Mutating a nanobody against a helical bacterial protein

The surface this nanobody covers is mostly helical, with hydrophobic side chains lying among charged and polar ones. It belongs to an Alphaproteobacteria protein annotated as "membrane fusogenic activity", and the sequence shown may be just one domain.

Target sequence: MSTIDRLAEKLAEDTLKVQDALQEDRLYTEVAQVLAAASQSLEEAFLTEMRVRLAERKAREFLNTKVAAAKAALESQAPKPEQ

Starting nanobody: EVQLVESGGGLVQAGGSLRLFCAASGFTFSVYTMAWLRQAPGKRREWVADIDFLGEISYADSVKDRFTISRDNAKNTVSLQMNSLKPEDTAIYFCARSTGSLGGYDYDSLPANVYWGQGTQVTVSS

Modelled complex:
Amino acid sequence: MSTIDRLAEKLAEDTLKVQDALQEDRLYTEVAQVLAAASQSLEEAFLTEMRVRLAERKAREFLNTKVAAAKAALESQAPKPEQ
Amino acid sequence: EVQLVESGGGLVQAGGSLRLFCAASGFTFSVYTMAWLRQAPGKRREWVADIDFLGEISYADSVKDRFTISRDNAKNTVSLQMNSLKPEDTAIYFCARSTGSLGGYDYDSLPANVYWGQGTQVTVSS
Repeated sequence: MSTIDRLAEKLAEDTLKVQDALQEDRLYTEVAQVLAAASQSLEEAFLTEMRVRLAERKAREFLNTKVAAAKAALESQAPKPEQ
Repeated sequence: EVQLVESGGGLVQAGGSLRLFCAASGFTFSVYTMAWLRQAPGKRREWVADIDFLGEISYADSVKDRFTISRDNAKNTVSLQMNSLKPEDTAIYFCARSTGSLGGYDYDSLPANVYWGQGTQVTVSS
């Protein structure tokens, strides 16, 4: 693993933590702009890490939606007496 | 080294269709947001549409339901299918590369490191 790859991974992890804490879903674009001024190689490595991590989140959100729909369907079938 | 080359413009009658293409080189295409901007005669440059690296798409209200943006990461191309064209769609259309969506920015305050090509002319006659 290169120094660029290691720095990009760490920065992507930290950026996601800050995005979550501030509820700013697009903060990584500002981080990438800072990197672009200094190092295109680091910028692209960072964006690669962000893409993988954000794609995984999108897939996880889809999965969670399927679970929630299934739970709601089971609860609507639950034999609970009306009051 | 970033190069964006637009093509597919031309003259078309109102109600007609055109498909624009953008060939990209000099950067890792798959990790950037690709966008279309346009500039009508005597007007400021206007954002039209973008598609991010996850494939999420945004459109300007004026083109929603008529235009379709798409990308092909294998060919490093982005396309804009334009249907039901109106005279007000007449403009020079620019392909742009950005780190994120451009829909929230004024033309004069675009983020740093947005790159765009020389543009392709679209003319819609009545």

Residues are numbered sequentially along each chain, not by an antibody scheme. At the start, the binder's CDR1 loop lies over target E43, E44, L47 and T48, CDR2 meets target Y28, M50, R51, L54 and A55, and CDR3 rests on target A32 and A36. All structures and outcomes here are computed predictions, so experiments might tell a different story. Each candidate is made from the running best, initially the starting nanobody, and compared with it.

1. E56D shortens an acidic CDR2 residue that only grazes target K58. The candidate ranks about level with the running best and is set aside. Binder D56 forms a salt bridge with target K58, but such pairs often gain little when they must compete with water, which may be the case here.

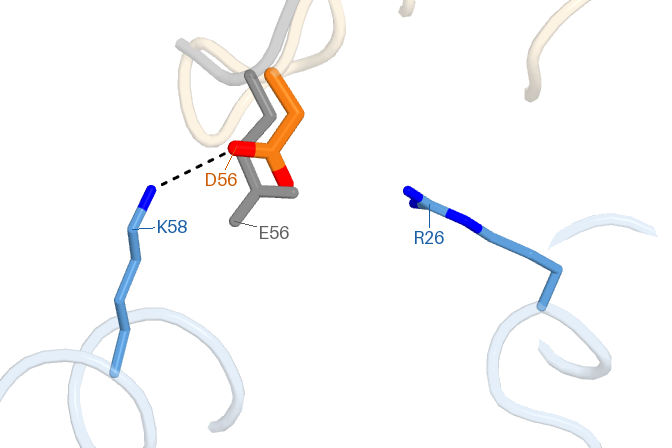
E56D beside target R26 and K58, with the old side chain in gray, the new one in orange and target residues in blue. The close-ups each come from a single predicted structure, whose polar contacts are dashed; the description keeps to bonds found in a majority of the models.

2. Y32H replaces a CDR1 tyrosine that hydrogen-bonds to target E43 and lies against target E43, E44 and L47. It underperforms in silico, so the tyrosine stays. The candidate cannot be placed reliably on the target, leaving no new contacts to inspect. Histidine's smaller, more polar ring may cover this patch less well.

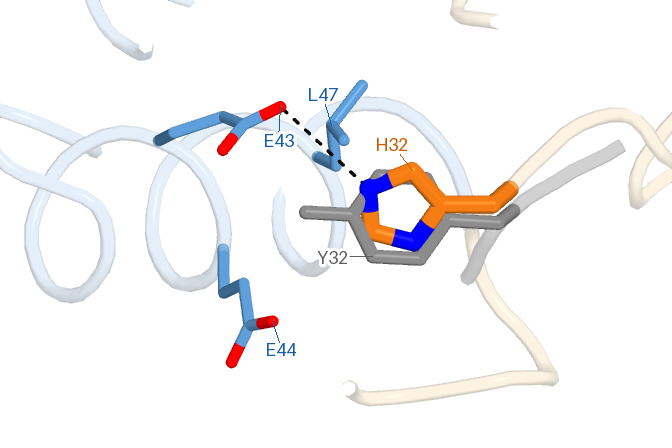
Y32H with target E43, E44 and L47.

3. L54D puts an aspartate in place of the CDR2 leucine that touches the target's own L54 and A55. This candidate ranks lower and is dropped. Its position on the target is too uncertain to interpret, but a charged group is probably costly to bury against those nonpolar side chains.

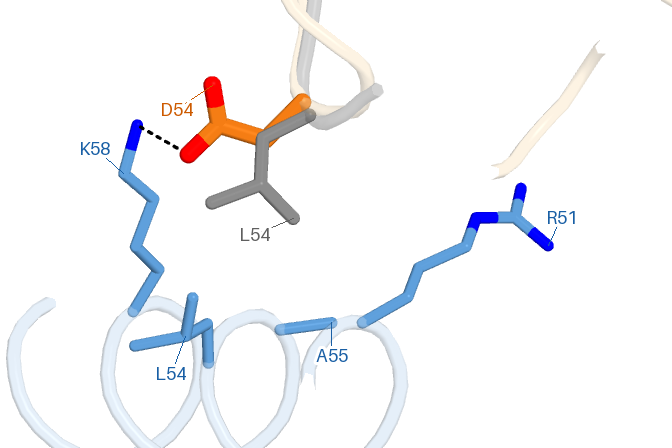
The binder's L54D mutation near target R51, L54, A55 and K58.

4. F53M changes a CDR2 phenylalanine that sits among target Y28, M50, R51 and L54 and makes a backbone hydrogen bond with target R51. The candidate outperforms the running best in silico and takes its place. Methionine still meets target Y28, M50 and R51, though without the hydrogen bond or the contact with target L54. The contacts alone do not explain the gain; perhaps a flexible chain fits this space more easily than a rigid ring.

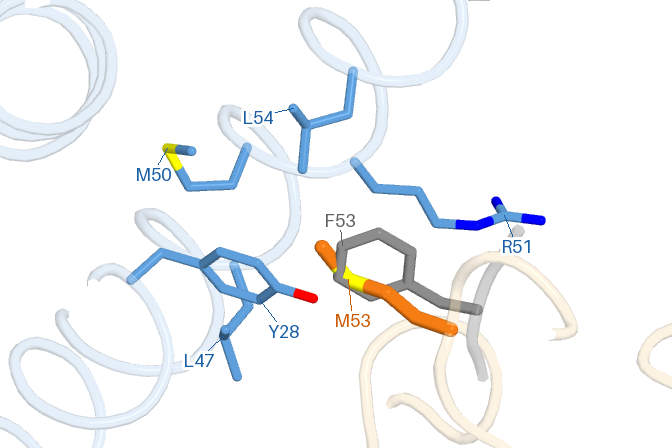
F53M among target Y28, L47, M50, R51 and L54.

5. Y32F removes the hydroxyl from binder Y32, which now hydrogen-bonds to target E43 and E44 while resting against both and target L47. The ranking hardly moves, and tyrosine is retained. Phenylalanine loses the hydrogen bonds but preserves the packing, suggesting that the ring matters more than the hydroxyl.

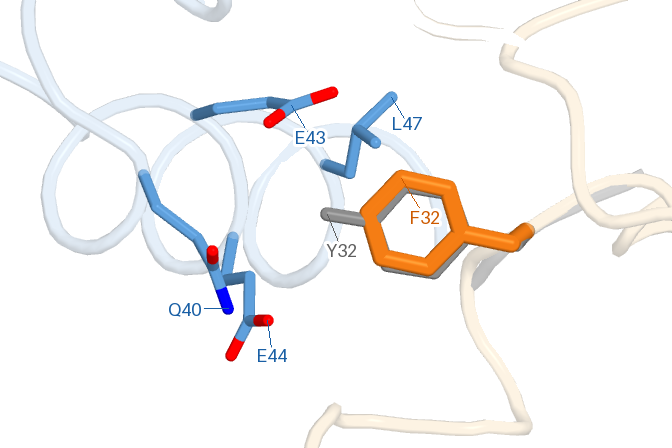
Y32F alongside target Q40, E43, E44 and L47.

6. S30T/T99Y alters two loops: binder S30 in CDR1 makes a backbone hydrogen bond with target R51, while binder T99 in CDR3 touches target A32 and hydrogen-bonds to target Q33. The pair ranks higher, and both mutations are carried forward. Binder T30 keeps the backbone bond, and Y99 spreads across target T29, A32, Q33, E43 and L47, hydrogen-bonding to E43. Elsewhere, binder L54 regains contact with target A55, and binder N113 leaves target A36. The tyrosine's broad reach is a plausible source of the gain, but neither mutation is tested alone.

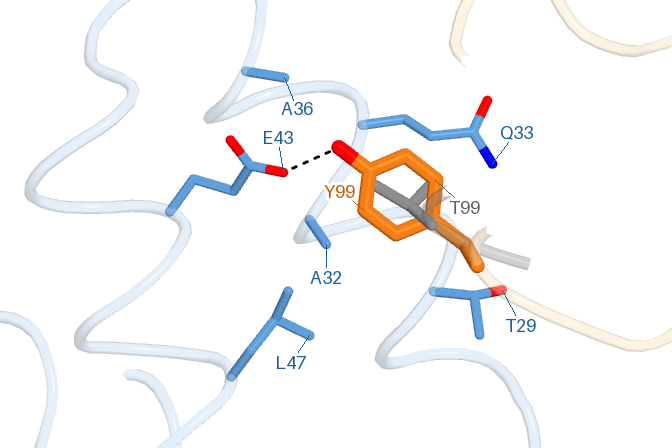
T99Y with target T29, A32, Q33, A36, E43 and L47.

7. M53F restores phenylalanine where methionine contacts target Y28, M50 and R51 and, in the running best, makes a backbone hydrogen bond with R51. The reversion underperforms in silico, and methionine stays. The ring adds contact with target L54, and binder S101 gains a backbone hydrogen bond with target R26, while binder T28 loses its backbone bond with target E44. Accommodating the ring may shift the binder at a cost to CDR1.

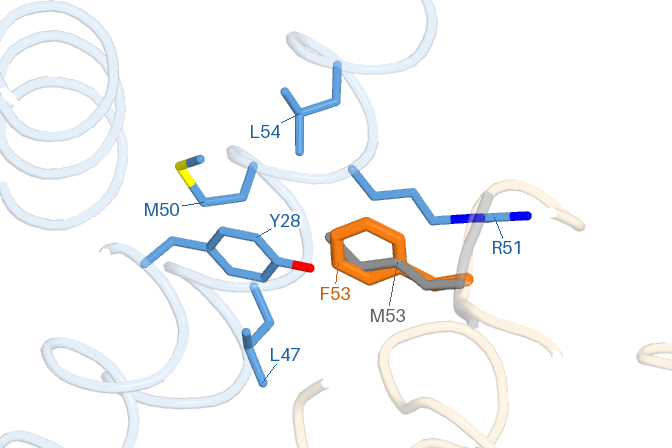
M53F amid target Y28, L47, M50, R51 and L54.

8. T30D introduces a negative charge at a CDR1 position linked to target R51 by a backbone hydrogen bond. The result is roughly a tie, so the running best keeps threonine. Aspartate forms a salt bridge with the same arginine in place of the backbone bond, apparently exchanging one polar interaction for another of similar worth.

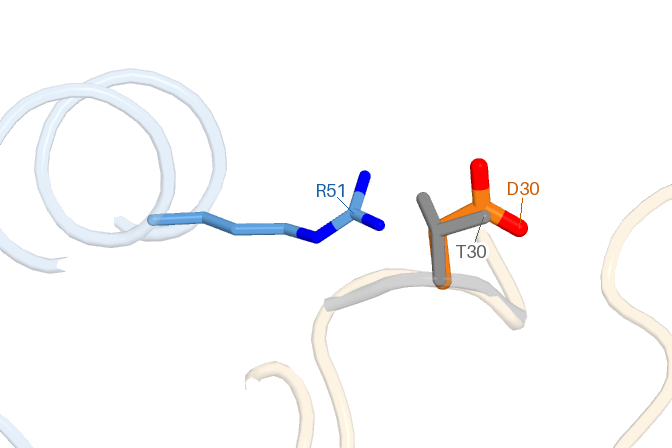
T30D next to target R51.

9. Y32M substitutes a flexible chain for the tyrosine that hydrogen-bonds to target E43 and E44 and leans on target E44 and L47. This candidate ranks far lower and is discarded. No dependable model of the complex emerges. Taken with the histidine and phenylalanine results, this suggests that the site calls for a six-membered aromatic ring and that hydrophobicity alone is insufficient.

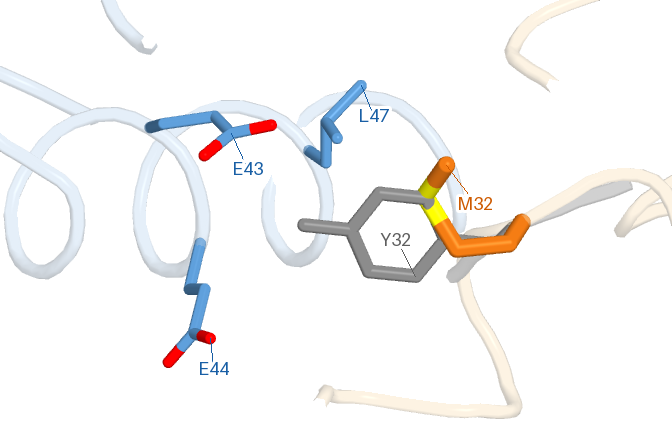
Y32M beside target E43, E44 and L47.

10. L54I/E56D makes two conservative changes in CDR2. Binder L54 touches target L54 and A55 and has a backbone hydrogen bond with target K58, with which binder E56 now forms a salt bridge. The candidate performs about as well as the running best in silico, and neither mutation is kept. All these interactions persist, probably because one position remains hydrophobic and the other acidic.

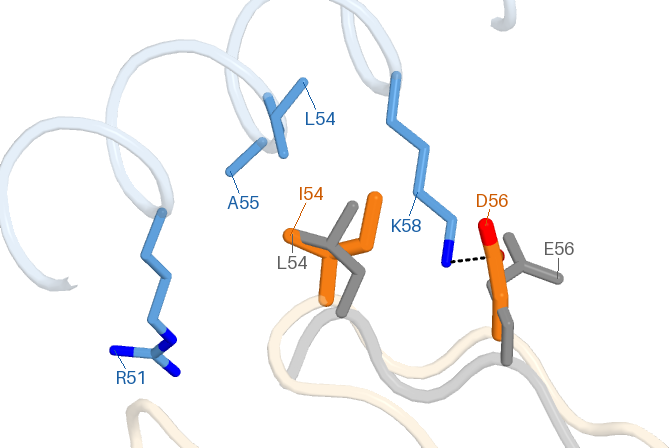
The binder's L54I/E56D mutations with target R51, L54, A55 and K58.

11. M53L places a branched side chain where methionine meets target Y28, M50 and R51 and makes a backbone hydrogen bond with R51. It ranks about the same, leaving methionine in place. Leucine retains these interactions except the contact with target M50, and binder L54 loses its backbone bond with target K58. Since leucine matches methionine while phenylalanine falls behind it, the site seems to prefer a nonaromatic hydrophobic residue of moderate size.

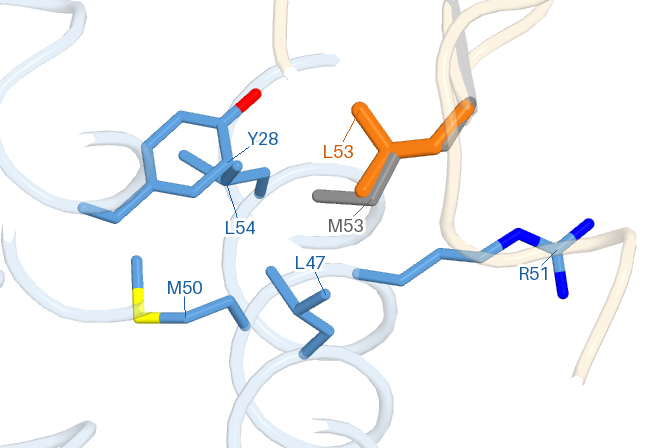
M53L among target Y28, L47, M50, R51 and L54.

12. T28K puts a long, positively charged side chain on a CDR1 position that hydrogen-bonds to target E44 through both backbone and side chain. Ranking higher, it becomes the running best. Lysine keeps the backbone bond, lies along target E44 and reaches target T48 with a hydrogen bond, although binder Y32 loses its hydrogen bond to target E44. The added reach probably helps. A positive charge may also suit this acidic neighborhood, though no salt bridge appears.

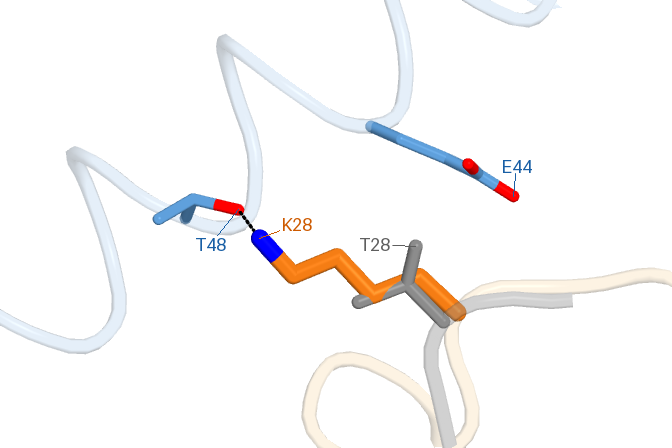
T28K with target E44 and T48.

13. F27Y adds a hydroxyl to a CDR1 ring that only brushes target Q40 and E44. The ranking is essentially unchanged, and the mutation is not adopted. Tyrosine makes equally marginal contact, while binder G26 loses a backbone hydrogen bond with target Q40. This side chain seems too peripheral for the hydroxyl to matter.

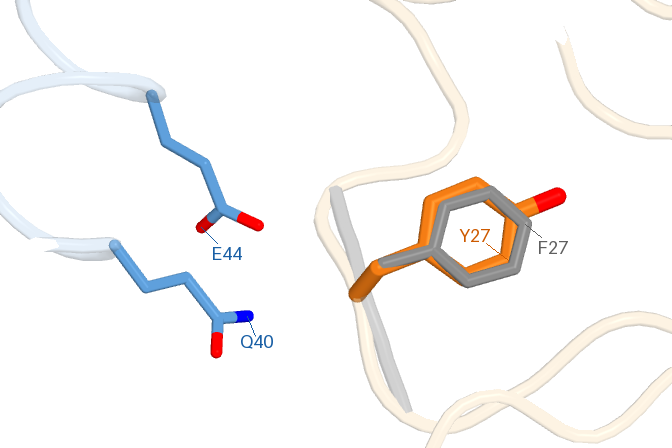
F27Y near target Q40 and E44.

14. V31I enlarges a CDR1 valine nestled against target L47 and T48. The candidate underperforms in silico, so valine remains. Isoleucine keeps those contacts and also reaches target E44, but binder K28 loses its packing and backbone bond with that glutamate, and binder G26 loses its backbone bond with target Q40. The extra bulk likely pushes neighboring parts of the loop out of position.

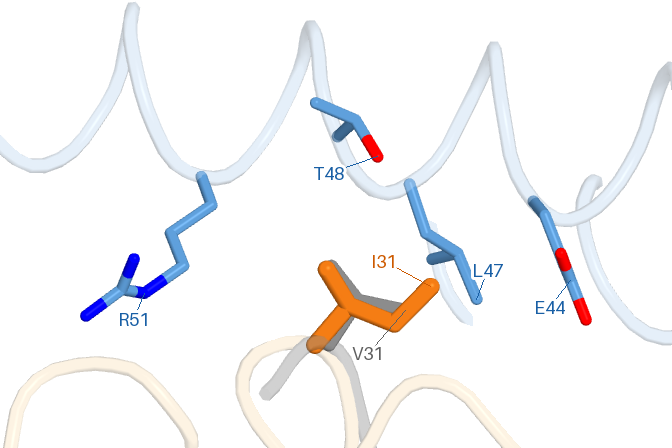
V31I alongside target E44, L47, T48 and R51.

15. K28I exchanges the lysine, with its packing and backbone bond at target E44 and its hydrogen bond to target T48, for a branched hydrocarbon. It ranks below the running best and is not kept. Isoleucine still touches target E44 but makes neither hydrogen bond, and binder Y32 no longer rests against that glutamate. Nonpolar contact alone appears to be a poor substitute for lysine's reach and polar tip.

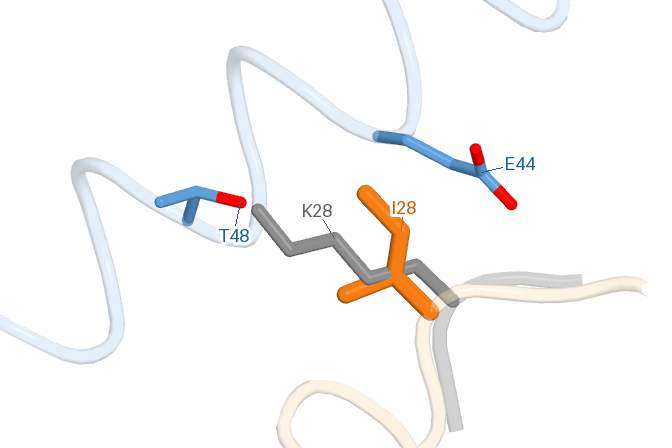
K28I beside target E44 and T48.

16. Y99K replaces the CDR3 tyrosine that spans target T29, A32, Q33, E43 and L47 and hydrogen-bonds to E43. In silico the candidate underperforms, and the tyrosine is retained. Lysine touches only target Q33 and forms no salt bridge with target E43. A slender charged chain probably cannot fill the space that the broad ring covers.

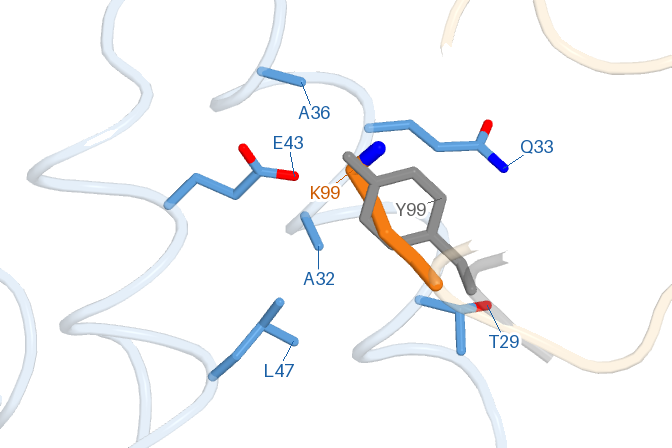
Y99K with target T29, A32, Q33, A36, E43 and L47.

The overall best is candidate 12, which carries T28K/S30T/F53M/T99Y. It ranks far higher than the starting nanobody, and its interface is predicted with moderate confidence.

Final nanobody: EVQLVESGGGLVQAGGSLRLFCAASGFKFTVYTMAWLRQAPGKRREWVADIDMLGEISYADSVKDRFTISRDNAKNTVSLQMNSLKPEDTAIYFCARSYGSLGGYDYDSLPANVYWGQGTQVTVSS

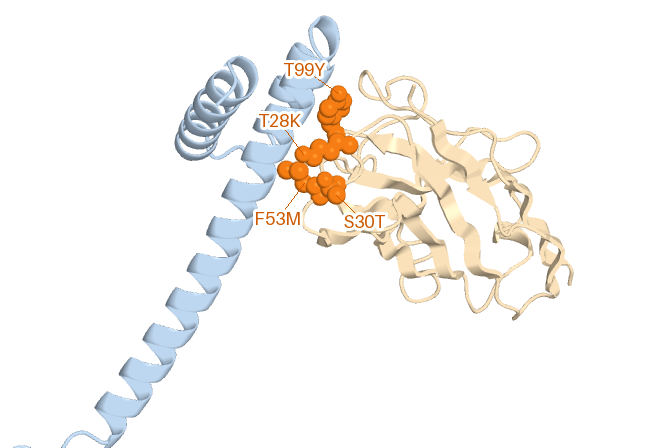
The whole final complex, with the target in pale blue, the binder in pale orange and side chains that differ from the start as orange spheres.

The predictions favor a binder that covers the region around target L47 from both CDR1 and CDR3. Binder position 32 does best with tyrosine or phenylalanine, and position 31 with the compact valine. Tyrosine is favored at binder position 99, where it extends from target T29 to L47, although its gain over threonine is seen only together with S30T. At binder position 28, lysine is the best residue tried, lying along target E44 and hydrogen-bonding to target T48.

In CDR2, the predictions favor methionine or leucine at position 53, against target Y28 and R51, and leucine or isoleucine at position 54, against target L54 and A55. Modelled salt bridges from binder D52 to target R26 and from binder E56 to target K58 accompany these contacts, but forming a bridge through E56D or T30D brings no clear predicted benefit. The binder changes they disfavor are histidine and especially methionine at 32, the bulkier isoleucine at 31, isoleucine in place of lysine at 28, phenylalanine at 53, aspartate at 54 and lysine at 99.